The target is a bacterial 4a-hydroxytetrahydrobiopterin dehydratase.

Target sequence: MDNWKIEPPKLKKEYKFKNFLSAINFVNEVAKISEELNHHPNIYIYYNVVIIETWTHSENGITEKDYELAKKIDGILEQSNQK

Starting nanobody, numbered sequentially along the chain: QVQLVESGGGLVQAGGSLRLSCAASGSFSSKDTMGWYRQAPGKQRDFLAVIESDGKTYYADSVKGRFTISRDNAKNTAYLQMNSLKVEDTAVYYCAAINLGRIIRVYWGQGTQVTVSS

Predicted structure:
């Protein structure tokens, strides 16, 4: 899955990496962004596949916080490891 | 460079109804998801409803059963039918267009005021 997708109540994207270490490095970058925004996704790691799911629990839905988190996560790959 | 223009806001008595419209123009894609959000004074922008390009909808629990989102893809327009309005629904209502691609892109309208009087 290469695109963001709505799976109500969540916004979801799947990422695939060369190897496990690359996946873990990505997760650590997501964690830094999540702490900076004080908004935390579910993160699932299956070897070299990472699934990110975000929603706003108090709204039981997708809010501006989720869109902001998603945009920042997209930025991780645009800056560094897409070569 | 998607432009979104909301209309249909105004003053309404509690228990009344309003229908909001959001016309999309510019580089808008009919595959984009459209949504409605609102912001009361001193609060953050809250989720109300989204509608996907295929017509699937999802609502916040607080408005389910009272509000209905719809879209007309030929007109690039989304609608929010608001029934059984309450004073607590008073807010600025914002339309959103959400491109769910490899890179998520979100566009917001300027908002339209809805005021519900008791």
């Amino acid at each position: 899955m290469d695109n963001w997708k709505i799976e109500p109540p969540k916004l979801k994207k799947e990422y695939k990496f060369k190897n496990f270490l690359s996946a873990i490095n990505f997760v650590n970058e997501v964690a830094k962004i999540s702490e900076e925004l004080n908004h935390h996704p579910n993160i699932y790691i299956y070897y070299n596949v990472v699934i990110i799911e975000t929603w706003t629990h108090s709204e039981n839905g997708i809010t501006e916080k989720d869109y902001e988190l998603a945009k920042k996560i997209d930025g991780i790959l645009e800056q560094s490891n897409q070569k | 460079q998607v432009q979104l223009v909301e209309s249909g806001g105004g003053l309404v008595q509690a228990g009344g109804s309003l229908r909001l419209s959001c016309a999309a123009s510019g580089s808008f894609s009919s595959k984009d998801t459209m949504g409605w959000y609102r912001q009361a004074p001193g609060k953050q922008r809250d989720f109300l409803a989204v509608i996907e390009s295929d017509g699937k909808t999802y609502y916040a629990d607080s408005v389910k059963g009272r509000f209905t989102i719809s879209r007309d893809n030929a007109k690039n327009t989304a609608y929010l039918q608001m029934n059984s309005l309450k004073v607590e629904d008073t807010a600025v209502y914002y339309c959103a267009a959400i491109n769910l691609g490899r890179i998520i892109r979100v566009y917001w309208g300027q908002g339209t005021q809805v005021t519900v009087s008791s």

None of these binders has been made or tested, so every structure and binding effect below is a prediction.

## Mutant 1

With Tyr58Arg + Arg102Trp, predicted binding is severely impaired relative to the template, the best design so far, which here is the starting nanobody. In the template, CDR2 residue Tyr58 rests against target Pro8, Pro9 and Asn60 and hydrogen-bonds to Asn60. Arg102, in CDR3, makes backbone hydrogen bonds with target Asn3 and Lys13. The mutant cannot be placed reliably on the target, so its contacts are unknown, and it is dropped.

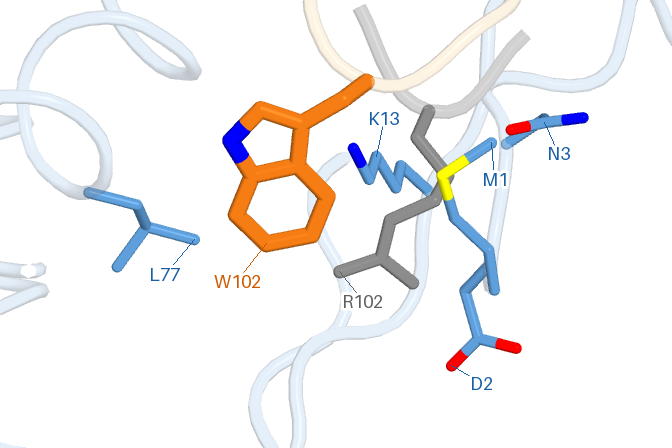
Arg102Trp near target Asn3 and Lys13, with the old side chain gray, the new one orange and target residues blue. Throughout, dashed lines are the polar contacts of just the one model drawn; only those that persist from model to model count as bonds in the text.

## Mutant 2

Glu52Arg + Tyr58Arg is predicted to perform far worse than the template. CDR2 residue Glu52 only grazes target Ile6, so Tyr58 has more to lose. A flexible, charged arginine may be a poor substitute for a flat ring against prolines, though no dependable pose emerges to show this.

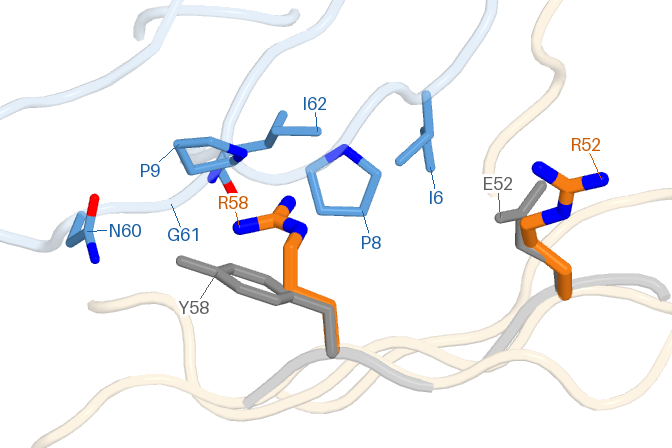
Glu52Arg + Tyr58Arg laid onto the template's pose, near target Ile6, Pro8, Pro9 and Asn60.

## Mutant 3

Between the template and Glu52Gln + Ile104Val, the better predicted binder is the mutant. Gln52 sheds a charge and still just brushes target Ile6. In CDR3, Ile104 lies against target Trp4, Leu11, Tyr67, Ala70 and Lys71, with a backbone hydrogen bond to Asp74. The smaller valine keeps only Trp4, Tyr67 and Ala70.

Meanwhile, the binder's framework Arg45 gains contact with target Glu64, and its CDR3 Leu100 with target Lys5. The loop may settle better, but neither substitution can be credited alone. This mutant becomes the template.

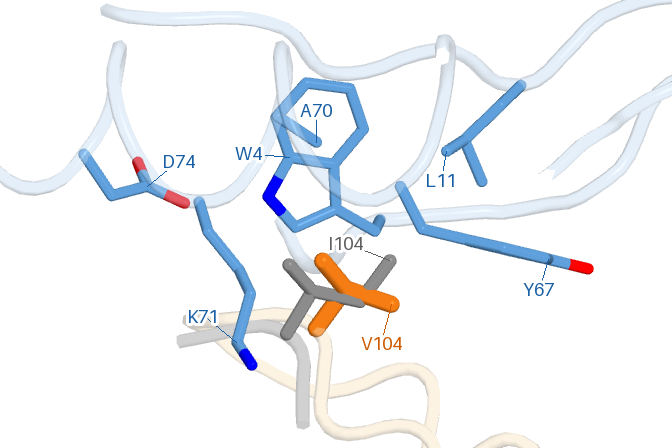
Ile104Val among target Trp4, Leu11, Tyr67, Ala70, Lys71 and Asp74.

## Mutant 4

Arg102Ile + Val106Leu gives a much worse predicted binder, with no trustworthy pose. In the template, Arg102 touches target Met1 besides making its backbone bonds, and CDR3 residue Val106 sits against target Tyr67. Isoleucine could in principle keep backbone bonds, but changing a side chain can reshape the loop that presents them. The template stays.

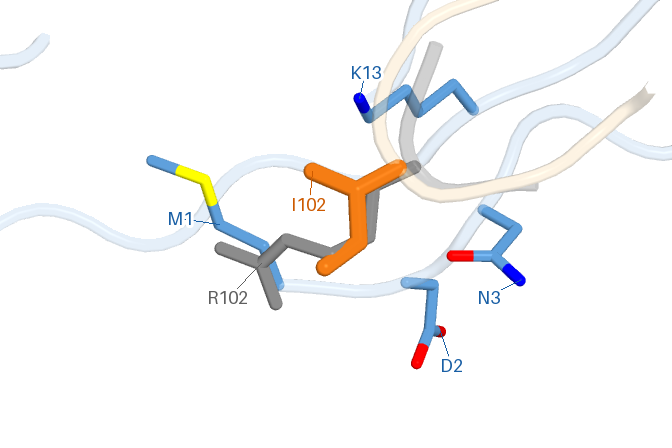
Arg102Ile near target Met1, Asn3 and Lys13.

## Mutant 5

Under Phe28Thr + Ser29Phe + Lys31Thr, predicted binding is preserved. These CDR1 positions make no lasting contact with the target before or after, which probably explains their tolerance. Binder Gln52 moves closer against target Ile6 without a clear benefit, and the substitutions are not kept.

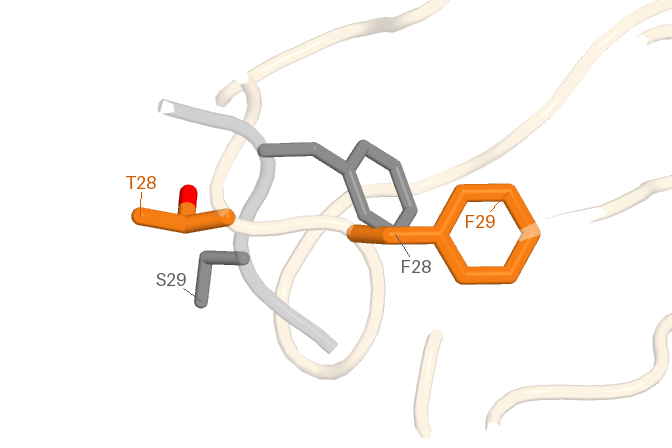
Phe28Thr and Ser29Phe, with no target residue close enough to draw.

## Mutant 6

Phe28Thr + Asn99Ser + Ile103Thr is expected to perform on par with the template, which is retained. Positions 28 and 99 have no persistent target contact in either design. In CDR3, Thr103 lies against target Asp74 just as isoleucine does, suggesting that a large hydrophobic group is unnecessary there. Binder Leu100 slips away from target Lys5 at no evident cost.

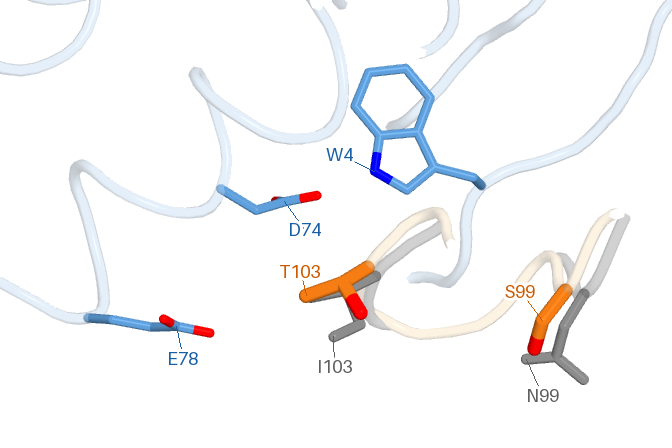
Ile103Thr and Asn99Ser, with target Trp4, Asp74 and Glu78.

## Mutant 7

Of the template and Tyr58Ser + Ile98Met + Arg102Ile, the template is by far the better predicted binder. Serine has a hydroxyl but lacks the ring and reach that Tyr58 brings to target Pro8, Pro9 and Asn60. Methionine replaces CDR3's branched Ile98 against target Tyr67, and Arg102 is lost again. With no reliable pose, the blame cannot be divided.

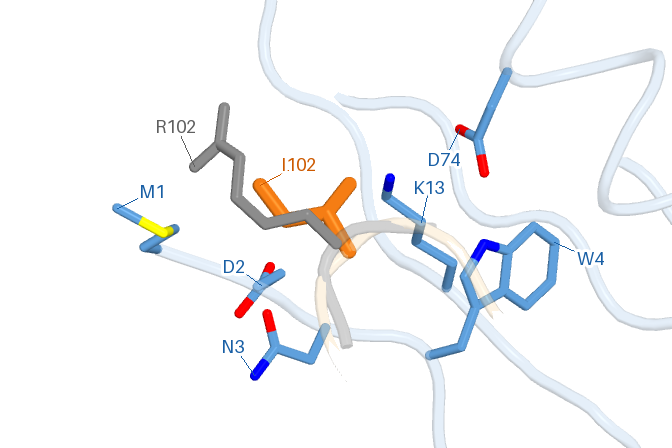
Arg102Ile laid onto the template's pose, near target Met1, Asn3 and Lys13.

## Mutant 8

Leu100Thr + Ile103Leu + Val106Thr yields a far worse predicted binder that finds no convincing pose. In the template, Leu100 covers target Trp4, Lys5 and Ile6, Ile103 meets target Asp74, and Val106 meets target Tyr67. The threonines put hydroxyls into largely nonpolar contacts, which plausibly costs more than exchanging isoleucine for leucine.

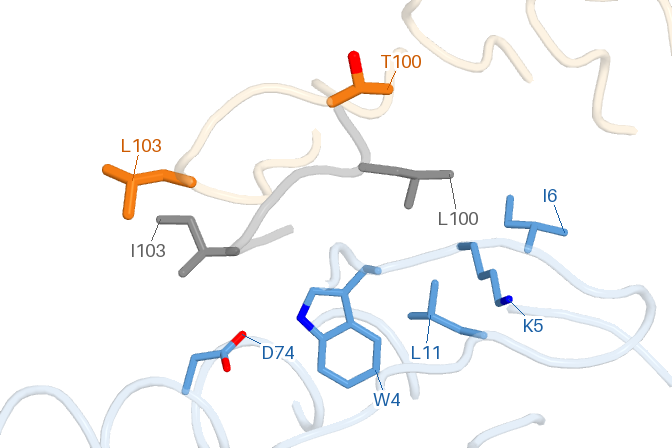
Leu100Thr and Ile103Leu laid onto the template's pose, near target Trp4, Ile6 and Asp74.

## Mutant 9

With Ser29Phe + Lys56Ser + Ile103Thr, predicted binding improves. Neither position 29 nor CDR2 position 56 engages the target steadily, before or after, and Thr103 keeps the contact with target Asp74. Binder Gln52 now rests on target Ile6 and hydrogen-bonds to its backbone, while Val104 loses target Ala70.

Ser29Phe and Ile103Thr have each appeared in a neutral mutant, so Lys56Ser or the combination may matter, but their own contacts do not explain the gain. All three enter the new template.

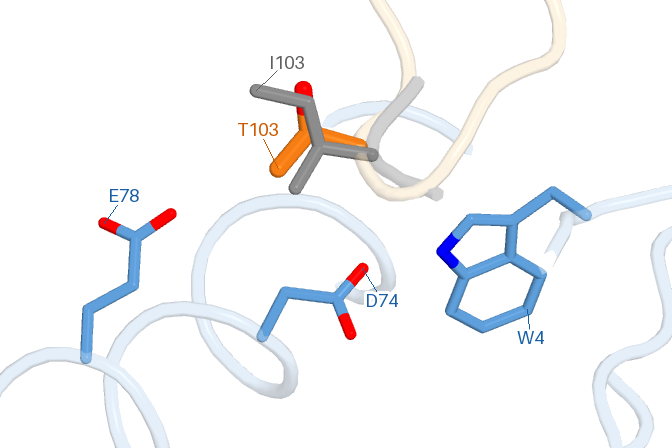
Ile103Thr near target Trp4, Asp74 and Glu78.

## Mutant 10

Gln52Gly + Leu100Thr is predicted to fall far short of the template, and its placement is uncertain. Glycine removes the side chain that now meets target Ile6, and threonine is shorter and more polar than the leucine spanning target Trp4 to Ile6. Together they probably loosen the hold on this stretch.

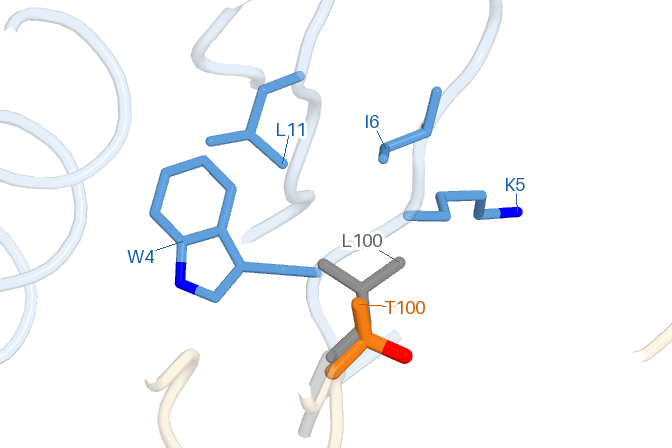
Leu100Thr laid onto the template's pose, beside target Trp4, Lys5, Ile6 and Leu11.

## Mutant 11

Set against Tyr58Asp + Leu100Ile + Gly101Asp, the template is much the better predicted binder. Asp58 keeps only target Pro8, losing Pro9 and the Asn60 hydrogen bonds. Ile100 reaches target Trp4 but no longer Lys5 or Ile6. In CDR3, Gly101 forms a backbone-to-backbone hydrogen bond with target Trp4, whereas Asp101 merely skims target Asn3. Framework contacts with target Glu59 and Glu64 also fall away, suggesting that the whole binder shifts.

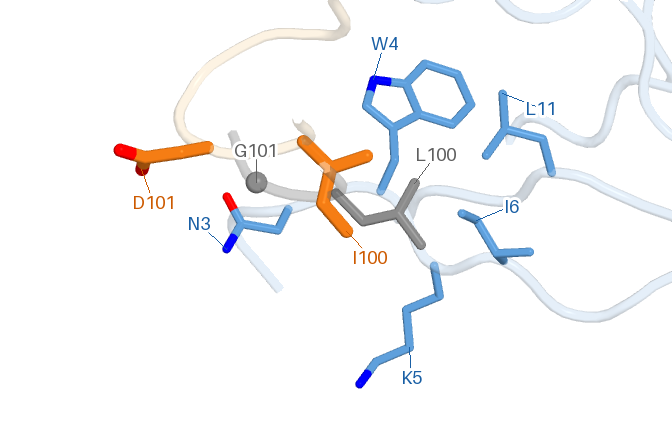
Leu100Ile and Gly101Asp beside target Asn3, Trp4, Lys5 and Ile6.

## Mutant 12

Leu100His + Arg102Thr makes a much worse predicted binder, again without a credible pose. Histidine brings a polar ring to leucine's site on target Trp4 and Ile6, and threonine may disturb the backbone geometry that lets position 102 bond to target Asn3 and Lys13. Either could be responsible.

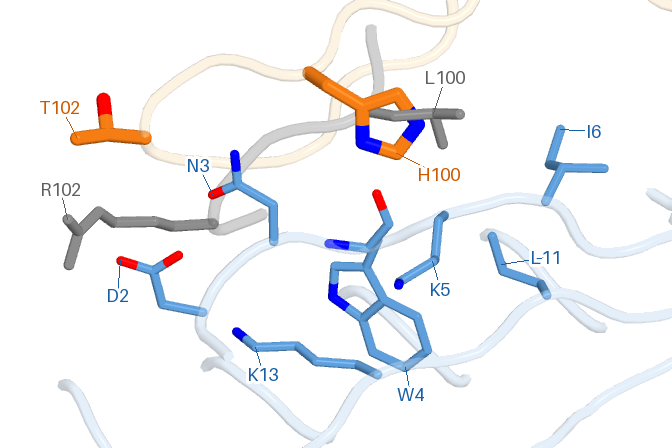
Leu100His + Arg102Thr laid onto the template's pose, near target Asn3, Trp4, Ile6 and Lys13.

## Mutant 13

Under Leu100Phe + Arg102Tyr + Val104Ala, predicted binding is greatly impaired. Two aromatic rings enter CDR3, while alanine trims the valine that nestles against target Trp4, Leu11 and Tyr67 in this template. Crowding at one spot and a gap at another are plausible, but the pose is too uncertain to tell.

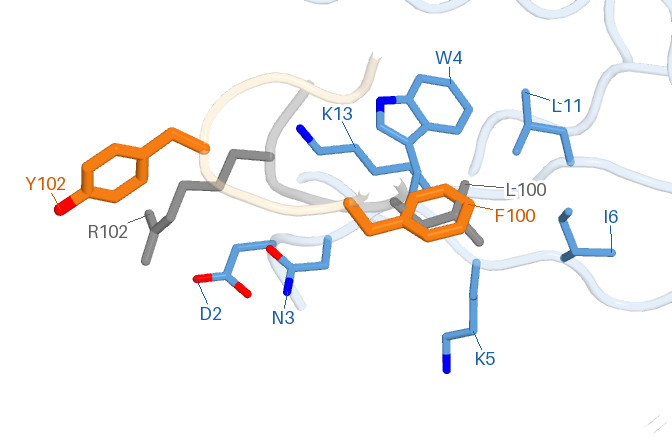
Leu100Phe and Arg102Tyr laid onto the template's pose, near target Asn3, Trp4, Leu11 and Lys13.

## Mutant 14

Tyr58Met + Leu100Phe + Gly101Glu is predicted to perform worse than the template. Met58 touches target Pro8, Pro9 and Ile62 but loses the hydrogen bonds to Asn60. Phe100 keeps target Trp4 and Ile6 and trades Lys5 for Leu11, so a ring can fit here. Glu101 gives up the backbone bond to target Trp4 and hardly reaches Asn3.

Binder Thr103 gains a hydrogen bond to target Asp74, and Val104 regains target Ala70, but Thr33, Arg45 and Arg102 lose their links to target Ile6, Glu64 and Lys13, respectively. The added contacts apparently do not compensate.

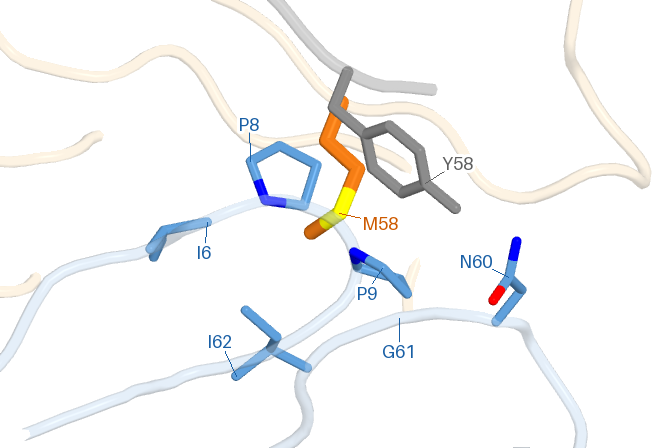
Tyr58Met beside target Pro8, Pro9, Asn60 and Ile62.

## Mutant 15

Between the template and Gln52Pro + Tyr58Phe + Thr103Ser, predicted binding strongly favors the template. Phe58 still lies on target Pro8 and Pro9 but makes no hydrogen bond to Asn60, which points to a role for tyrosine's hydroxyl. Pro52 loses the backbone bond to target Ile6 and scarcely touches it, and Ser103 draws back from target Asp74. Although binder Val104 regains target Ala70, all three substituted sites lose contact and may share the cost.

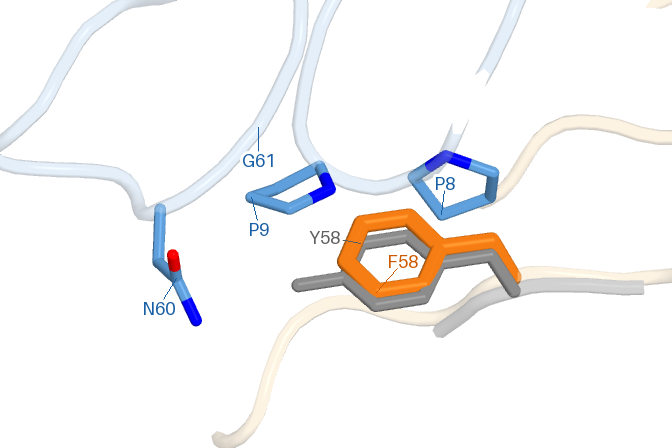
Tyr58Phe beside target Pro8, Pro9, Asn60 and Gly61.

## Mutant 16

Val104Ile + Val106Thr produces a far worse predicted binder, with no reliable pose. Isoleucine restores the starting residue against target Trp4, Leu11 and Tyr67, where it was accommodated before. Suspicion therefore leans toward Thr106, which swaps a methyl for a hydroxyl beside target Tyr67, though it is not tested alone.

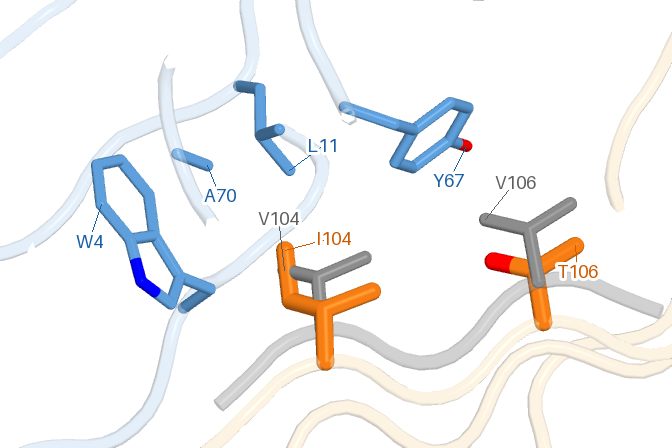
Val104Ile + Val106Thr near target Trp4, Leu11, Tyr67 and Ala70.

## Mutant 17

With Ile98Asp + Arg102Asn + Val106Pro, predicted binding is badly impaired and the binder cannot be positioned with confidence. Aspartate puts a charge where Ile98 meets target Tyr67, and proline constrains the backbone at Val106, which shares that ring. Asparagine may also unsettle position 102's bonds to target Asn3 and Lys13.

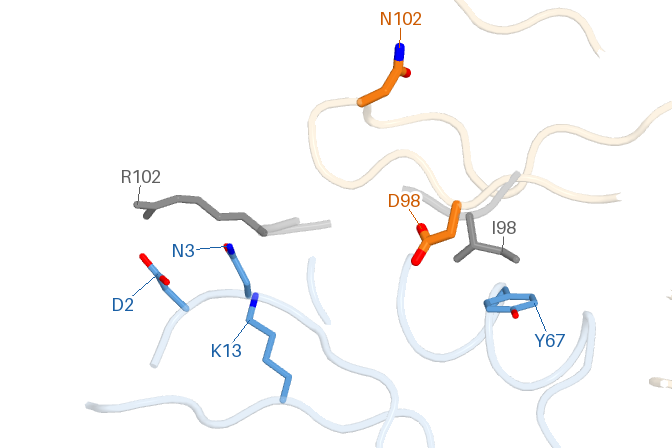
Arg102Asn and Ile98Asp laid onto the template's pose, near target Asn3, Lys13 and Tyr67.

## Mutant 18

Gly101Asn + Val106Phe is expected to perform far worse than the template. Asn101 hydrogen-bonds to target Asn3 but forfeits the backbone bond to Trp4. Phe106 keeps target Tyr67 and adds Glu64, while Leu100 and Val104 also touch more of the target. However, binder Arg45 loses target Glu64, and Phe47 and Tyr58 lose hydrogen bonds to target Glu59 and Asn60, respectively. Extra packing around CDR3 seems to come at the expense of the rest of the interface.

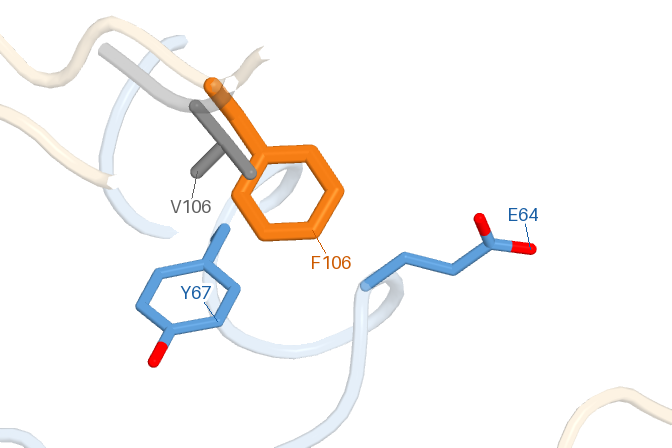
Val106Phe beside target Glu64 and Tyr67.

## What the predictions favor

The best design overall is mutant 9, carrying Ser29Phe + Glu52Gln + Lys56Ser + Ile103Thr + Ile104Val. It is predicted to bind far better than the starting nanobody, with a moderately confident interface.

Final sequence: QVQLVESGGGLVQAGGSLRLSCAASGSFFSKDTMGWYRQAPGKQRDFLAVIQSDGSTYYADSVKGRFTISRDNAKNTAYLQMNSLKVEDTAVYYCAAINLGRTVRVYWGQGTQVTVSS

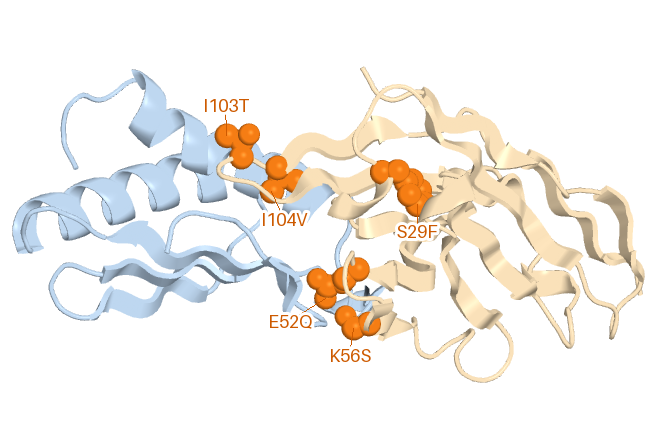
The final complex, with the target pale blue, the binder pale orange and side chains that differ from the start shown as orange spheres.

Along target Asn3 to Ile6, the predictions favor Leu100 for nonpolar packing, Gly101 and Arg102 for backbone hydrogen bonds, and neutral Gln52 beside Thr33 at Ile6. Every replacement of Gly101 loses the bond to target Trp4, perhaps because only glycine suits the loop's shape there. Every mutant lacking Arg102 loses a reliable pose.

Around target Tyr67, the predictions favor branched, nonpolar Ile98, Val104 and Val106, with threonine sufficient at position 103 beside target Asp74. Tyr58 offers both a ring for target Pro8 and Pro9 and a hydroxyl for Asn60. The framework contributes too: Tyr37 hydrogen-bonds to target Ile62 and Tyr67, Phe47 meets target Glu59 and Gly61, and Arg45 forms a salt bridge with target Glu64, which Trp108 also touches.

Because substitutions always come in groups, these preferences are inferences. The tested CDR1 positions away from the interface appear tolerant. The changes to avoid are replacing Tyr58, Gly101 or Arg102, putting polar groups at 98, 100 or 106, and adding bulk to CDR3 at the expense of existing hydrogen bonds.